# Designing a minibinder against a Methanothrix DUF7507 protein

The target is a DUF7507 domain-containing protein from Methanothrix sp., and the sequence used may represent one domain of it. The site is a surface of beta strands and adjoining loops, mixing hydrophobic and polar side chains.

Target sequence: MKSVRKMALELKGWWAFAAIAALLIPSAMGFPGLNLTKNCSTISANVDEIIFYSFDLKNNGTEKITNPMIIDDHLGEIPVNKSTLDIGESCVVLISYKVMQSDLPGPLVNVARARAEWKGGEVVSNNASFAVSLGIVGYENLSKYGYSIPESFHI

Starting 68-residue minibinder: MKIKISVPYSPDEEPYIEYDGELSPETLKKYLEIGIKFLKNLKEQSENKEMYEVMIKAFEKLLKKVEQ

Structure prediction before any mutation:
């Protein structure tokens, strides 16, 4: 009798603490999240044109993240000036790029992803990509530079 | 040539520019003007307009320094 009541009281007390702890434990047992959005100042550019990329990095998880950085397959490692991202916080990095003749015929495609740390280790973002079509001014100029003019140039 | 423009997220930090190669004041002015235009466009589309306004003001500060 006492052992059954003691077990029932412990279960009821445990349930009361579990109910309060369950409301807190899902919040305390969060997960990391990192969302990367990439934009460019244009969808098309010519050689020598200056373009800008933006990298918008958002903590879309339920835990604080630290030491974010961005890796772009064309632009290289991009340090982020912000050492922490609280829940729901965003930061943006801008990189300019001058289109080079060696980028022809294009499109200029670059893929980036971010990484950061959280109390459980490392978190990695989605891949974010952007493609910039490259324009060519006159096909005679391309012949002088030794490029083949792609068929799509005439479209 | 790649130019990175670091925008501070704290009022106590100054903006700065990283670049590889030589950069004339005229070329830097052009980069900043294009950057400001891009940031204004991003601000119009963003839910976080205040963040972009901080960045625009930082670019405008740099542009003033270059024009002096």

All structures and binding effects described here come from computation, and none is a laboratory measurement. Each round makes changes to the binder's parent sequence, the best design so far, and is judged against it.

## Round 1: K4P/I34V

With K4P/I34V, predicted binding is much stronger. Binder K4, in a loop, hydrogen-bonds to the backbone of target P79 and packs against I95, whereas proline only grazes that area. In helix 1, the smaller V34 retains the contacts with target I50 and F52, and binder F59 switches from target L94 to F52.

Proline may help by stiffening the approach to the binder's first strand, but this comparison cannot separate the changes. Both enter the parent sequence.

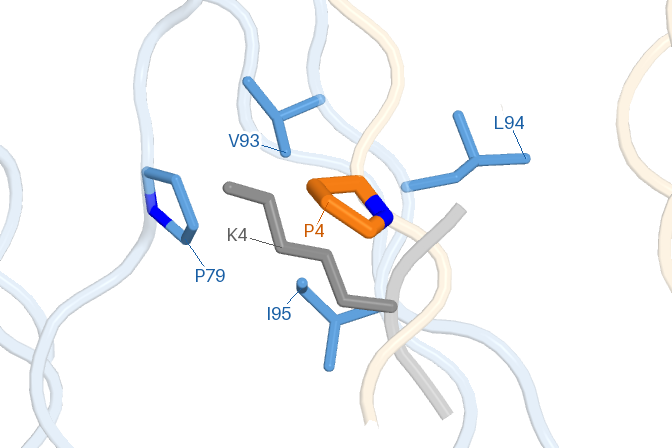
K4P beside target P79, V93, L94 and I95, with the old side chain gray, the new one orange and target residues blue. Here and below, any dashes link polar atoms that lie close in one sampled model; some don't hold up in repeat predictions, and the text doesn't count them.

## Round 2: P8E

P8E is predicted to boost binding. Proline, in strand 1, has no lasting contact with the target. Glutamate lies against target V80, N81, C91 and V93 and hydrogen-bonds to the backbone of N81 and K82. Binder I5, S6 and V7 also gain packing against the target.

Proline fits strands poorly, so its removal may matter as much as the new hydrogen bonds. The change is carried forward.

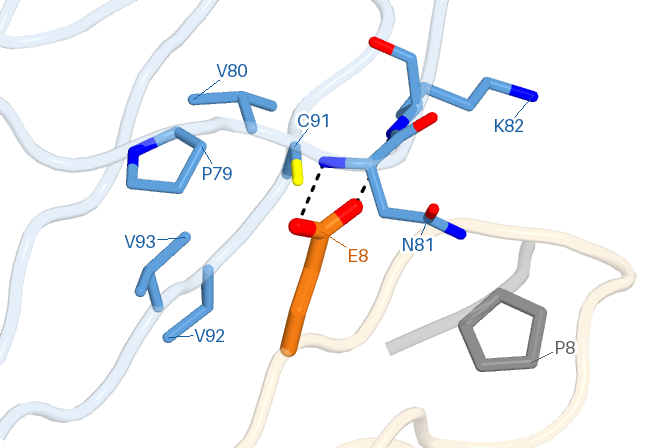
P8E near target V80, N81, K82, C91 and V93, with the old binder laid onto the new pose.

## Round 3: N41K/K61E

N41K/K61E leaves predicted binding essentially unchanged. Neither original helical residue holds a steady target contact. Afterward, K41 merely brushes target S41, and E61 still has no partner. These charges probably lie too far from the interface to matter, and the parent sequence stays.

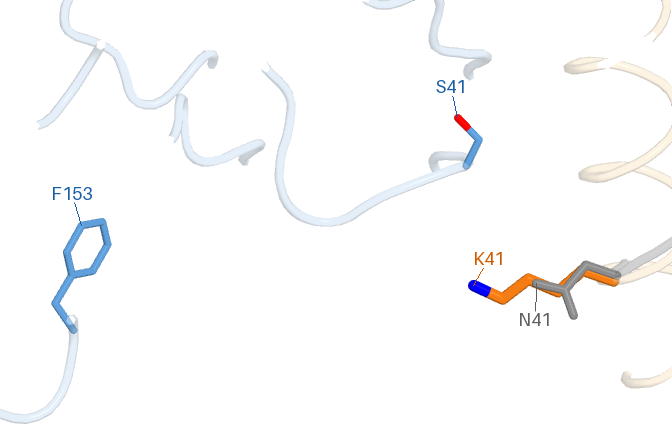
N41K with target S41 and F153.

## Round 4: V7R/Y9V

The V7R/Y9V variant is predicted to bind far more weakly and is discarded. In the parent sequence, binder I5, V7 and Y9 form backbone hydrogen bonds with target S96, L94 and V92, respectively, pairing strand with strand. That pairing disappears as the pose shifts: R7 rests against target C91, and V9 loses steady contact.

A long, charged arginine plausibly fits badly where valine packs against target L94, although Y9V may contribute.

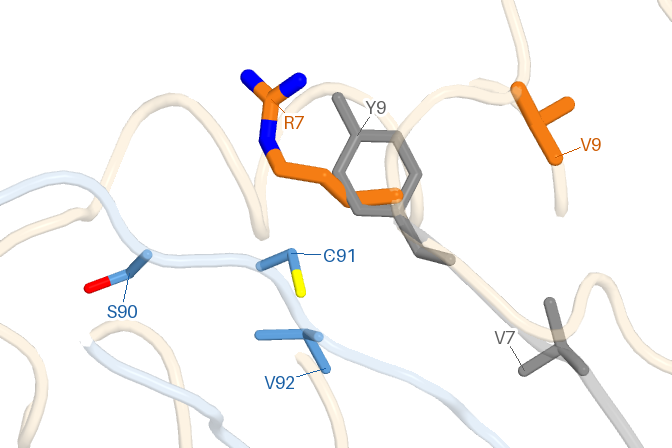
V7R/Y9V near target S90, C91 and V92, with the old binder laid onto the new pose.

## Round 5: I5E/E13A

I5E/E13A is predicted to diminish binding sharply. Binder I5, in strand 1, packs against target F52 and pairs with S96, while loop residue E13 forms a salt bridge with target K82. Neither replacement keeps a steady contact, and the binder shifts position.

Putting a charge beside an aromatic ring and removing a salt bridge could each be costly. Neither change is kept.

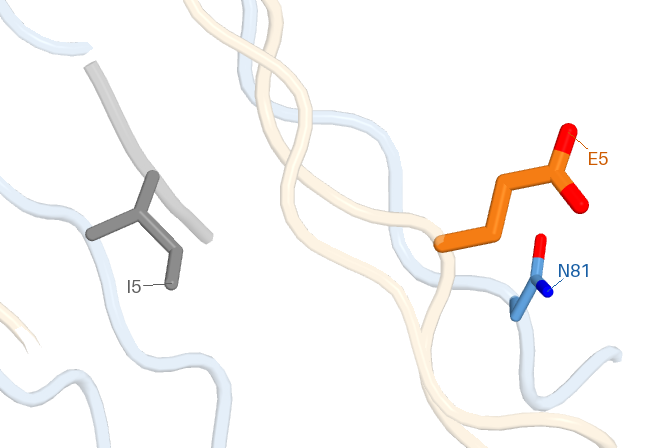
I5E with target N81, the old binder laid onto the new pose.

## Round 6: V7A/E8S

By the model, V7A/E8S is about as likely to bind as the parent sequence, which stays. A7 gives up packing against target L94 but preserves the backbone pairing. S8 touches only target V93 and lacks glutamate's hydrogen bonds to the loop, while binder S10 gains a hydrogen bond to target K82. Smaller side chains appear tolerable here while the strands remain paired.

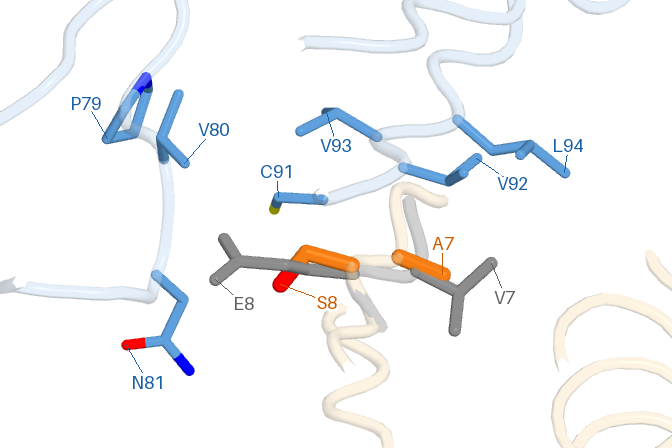
V7A/E8S beside target V80, N81, C91, V93 and L94.

## Round 7: I3N/G35I

Predicted binding is much weaker with I3N/G35I, and the pair is dropped. Loop residue I3 packs against target I95; asparagine keeps this contact and adds hydrogen bonds to S96. In helix 1, isoleucine packs against target F52, which glycine hardly reaches.

However, binder I5 loses its backbone bonds to target S96. N3 may compete for that residue, or the bulk at position 35 may displace the strand. New contacts can cost existing ones.

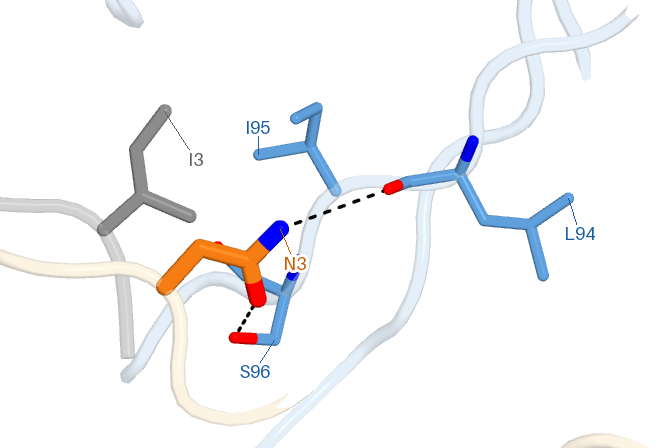
I3N beside target L94, I95 and S96.

## Round 8: F38Y/N41H

F38Y/N41H makes little difference to predicted binding. Binder F38, in helix 1, covers target N39, C40, S41, F52, S54 and L94. Tyrosine keeps most of this packing, losing N39 but hydrogen-bonding to S54. H41, like asparagine, finds no steady partner. Either aromatic ring seems to suit this patch, and the parent sequence is retained.

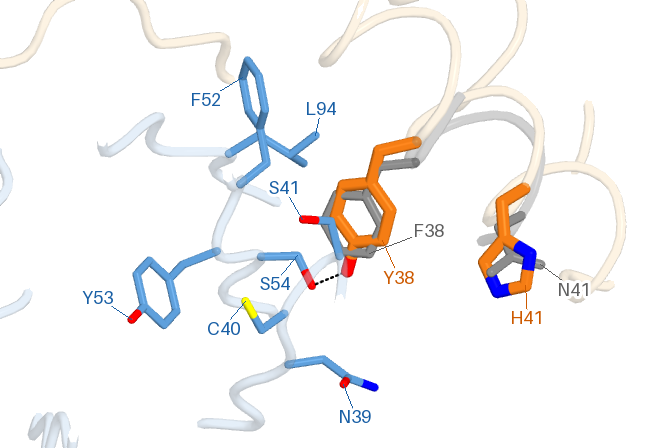
F38Y/N41H with target N39, C40, S41, F52, S54 and L94.

## Round 9: E8L/Y31M

E8L/Y31M is far less likely to bind, by the model, and is set aside. Leucine still packs against the target's V80–K82 loop and C91, but its side chain cannot hydrogen-bond. In helix 1, M31 keeps tyrosine's contact with target I50 and loses the one with S96. Binder S6 and V7 also lose packing.

Since serine is tolerated at position 8, lost hydrogen bonds alone seem an insufficient explanation. Hydrophobic bulk beside the polar loop, removal of the tyrosine ring, or both may be responsible.

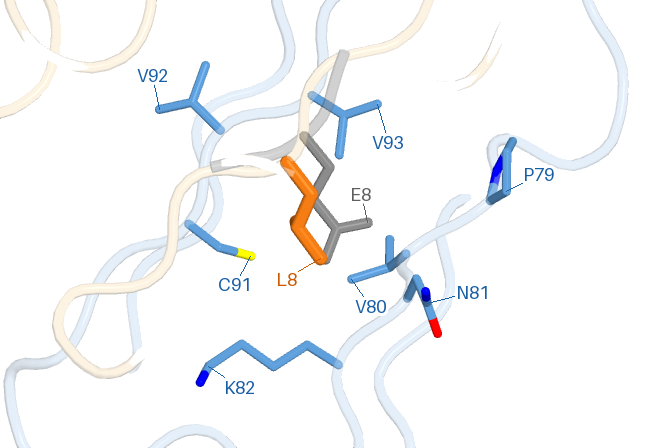
E8L among target V80, N81, K82, C91 and V93.

## Round 10: L39I

Predicted binding holds steady with L39I. Both side chains pack against target L94 from helix 1, suggesting that this hydrophobic contact accepts either branching pattern. The parent sequence keeps leucine.

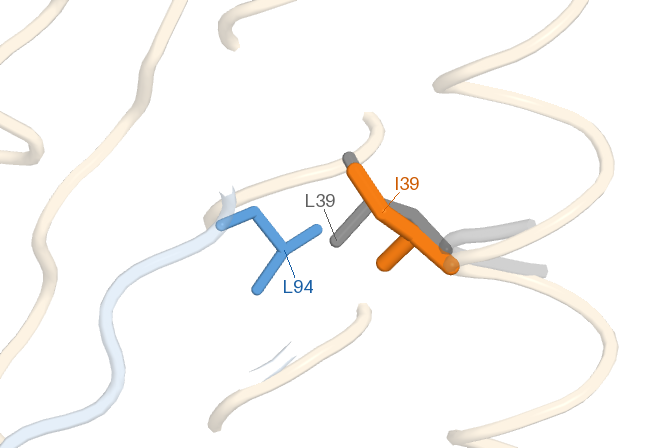
L39I beside target L94.

## Round 11: E8N/F59L

The E8N/F59L variant is predicted to bind about as tightly as the parent sequence and is not adopted. N8 retains a hydrogen bond to the backbone of target N81 and packs against N81 and V93. In helix 2, L59 no longer reaches target F52. Neither a negative charge at position 8 nor a ring at position 59 appears essential.

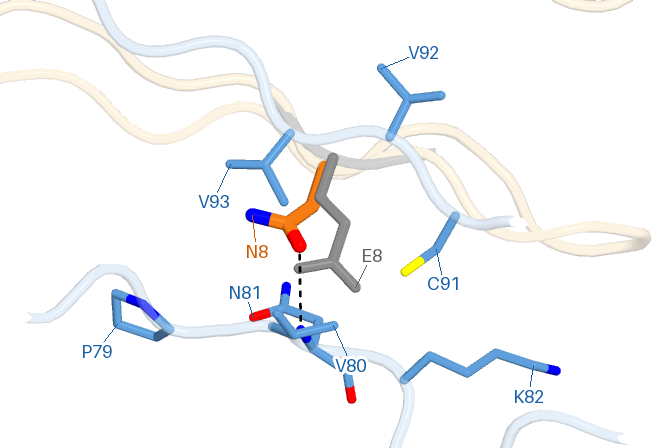
E8N near target V80, N81, K82 and V93.

## Round 12: N41W

N41W has no appreciable effect on predicted binding. Tryptophan reaches from helix 1 to target N39, where asparagine has no steady contact. Packing against a polar residue at the site's edge probably offers little, and the parent sequence stands.

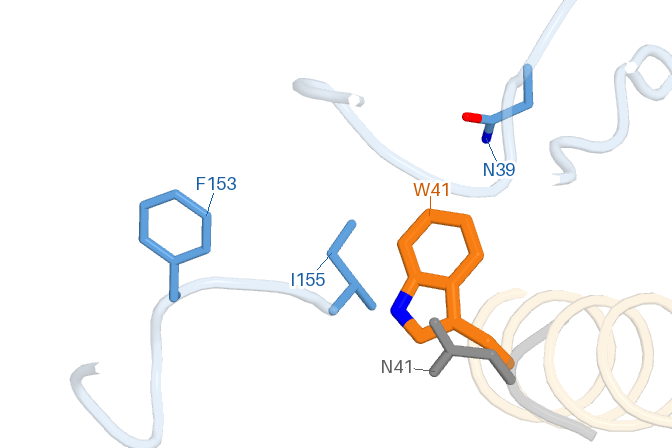
N41W with target N39, F153 and I155.

## Round 13: V34I

Restoring the starting residue with V34I leaves predicted binding about level. Both side chains pack against target I50 and F52. With isoleucine, binder Y31 gains contact with target F52 and binder F59 loses it.

This suggests that K4P supplies most of the gain in round 1, although the surrounding sequence now differs. V34 stays.

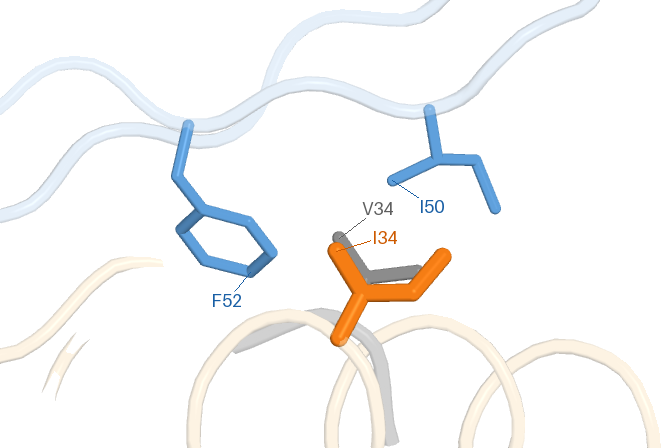
V34I against target I50 and F52.

## Round 14: S10A/L42N

For S10A/L42N, predicted binding is much the same. Loop residue A10 keeps serine's contact with target K82 and adds C91. In helix 1, N42 hydrogen-bonds to target N39, which leucine only skims, and binder N48 gains a hydrogen bond to target D56. Such peripheral bonds may simply replace bonds to water. The pair is not carried forward.

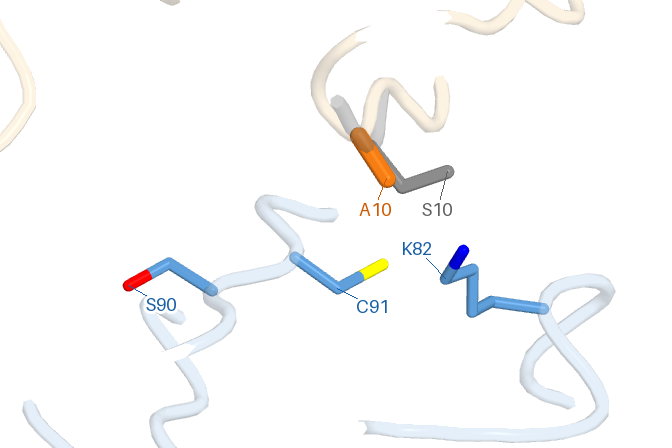
S10A near target K82, S90 and C91.

## Round 15: M1H/Y31D

M1H/Y31D is predicted to diminish binding and is rejected. Terminal histidine touches target M100 just as methionine does. D31 still contacts target I50 but loses S96, and binder V34 loses its packing against target I50.

A short, charged side chain likely suits this hydrophobic spot poorly. Both replacements of Y31 lose the S96 contact and accompany weaker predicted binding, though neither is tested alone.

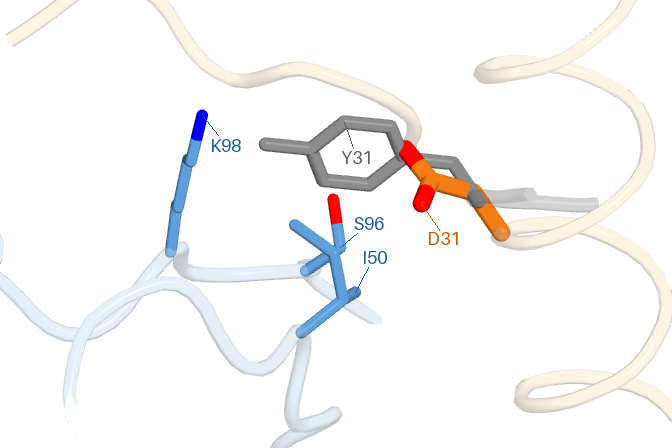
Y31D beside target I50, S96 and K98.

## Round 16: V7I/Y9A

The V7I/Y9A variant is predicted to bind more tightly and becomes the parent sequence. I7 keeps the packing and backbone pairing with target L94, and A9 keeps the pairing with V92. Binder S10 gains a hydrogen bond to the backbone of target S90, although binder E13 now lies near the like-charged target E89.

Isoleucine may fill the space better, or alanine may let the strand's end settle closer. The contacts do not distinguish these possibilities.

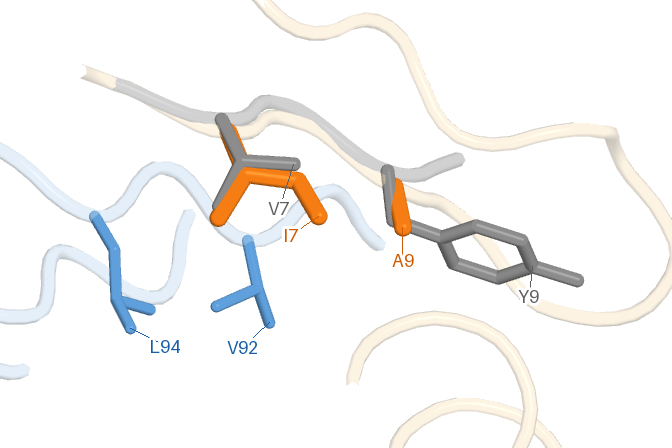
V7I/Y9A alongside target V92 and L94.

## Round 17: F38E

With F38E, predicted binding is weaker. Glutamate hydrogen-bonds to target S41 and still touches S41 and F52, but loses the ring's packing against N39, C40, S54 and L94. The new bond apparently cannot repay the loss of broad coverage and the cost of a charge beside hydrophobic residues. F38 is retained.

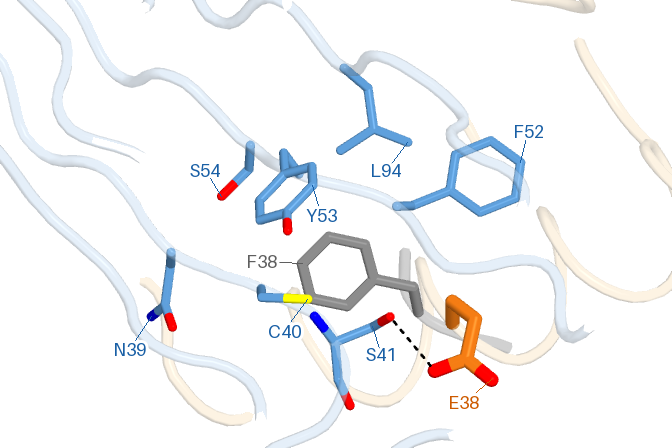
F38E with target N39, C40, S41, F52, S54 and L94.

## The resulting design

The best design comes from round 16 and carries K4P/V7I/P8E/Y9A/I34V. Its predicted binding is much stronger than that of the starting design, and its interface is modelled with confidence.

Final sequence: MKIPISIEASPDEEPYIEYDGELSPETLKKYLEVGIKFLKNLKEQSENKEMYEVMIKAFEKLLKKVEQ

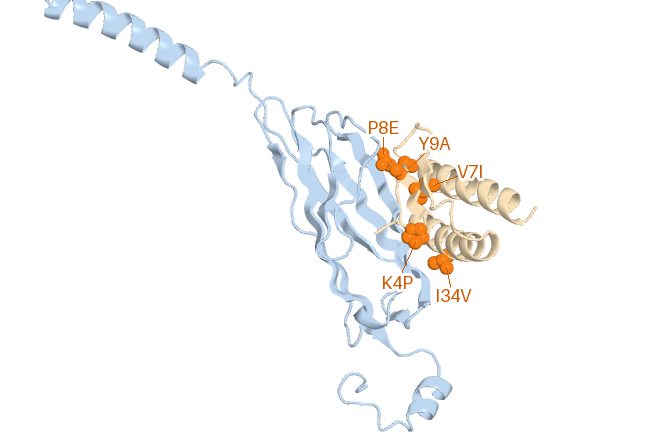
The final complex, with the target pale blue, the binder pale orange and side chains that differ from the start shown as orange spheres.

## What the target wants from a binder

The predictions favor a binder strand paired with the target's V92–S96 strand through binder positions 5, 7 and 9. Uncharged, hydrophobic residues suit this row, with isoleucine at 5 and 7 and alanine at 9 in the best design. Proline at 4 appears helpful. Position 8 favors a polar residue facing the target's V80–K82 loop: glutamate outperforms proline, and serine and asparagine are tolerated in paired changes. Nearby, binder E13 supplies a salt bridge to target K82.

The predictions also favor a helix covering target I50, F52 and L94, with tyrosine at binder position 31, valine or isoleucine at 34, an aromatic ring at 38, and leucine or isoleucine at 39. Added contacts from positions 41 and 42 bring no evident gain.

The clearest change to avoid is replacing the ring at 38 with an acidic side chain. Paired changes also argue against charges at 5, 7 and 31, leucine at 8 combined with methionine at 31, and asparagine at 3 combined with bulk at 35. Overall, the model favors intact strand pairing and hydrophobic coverage over extra contacts at their expense.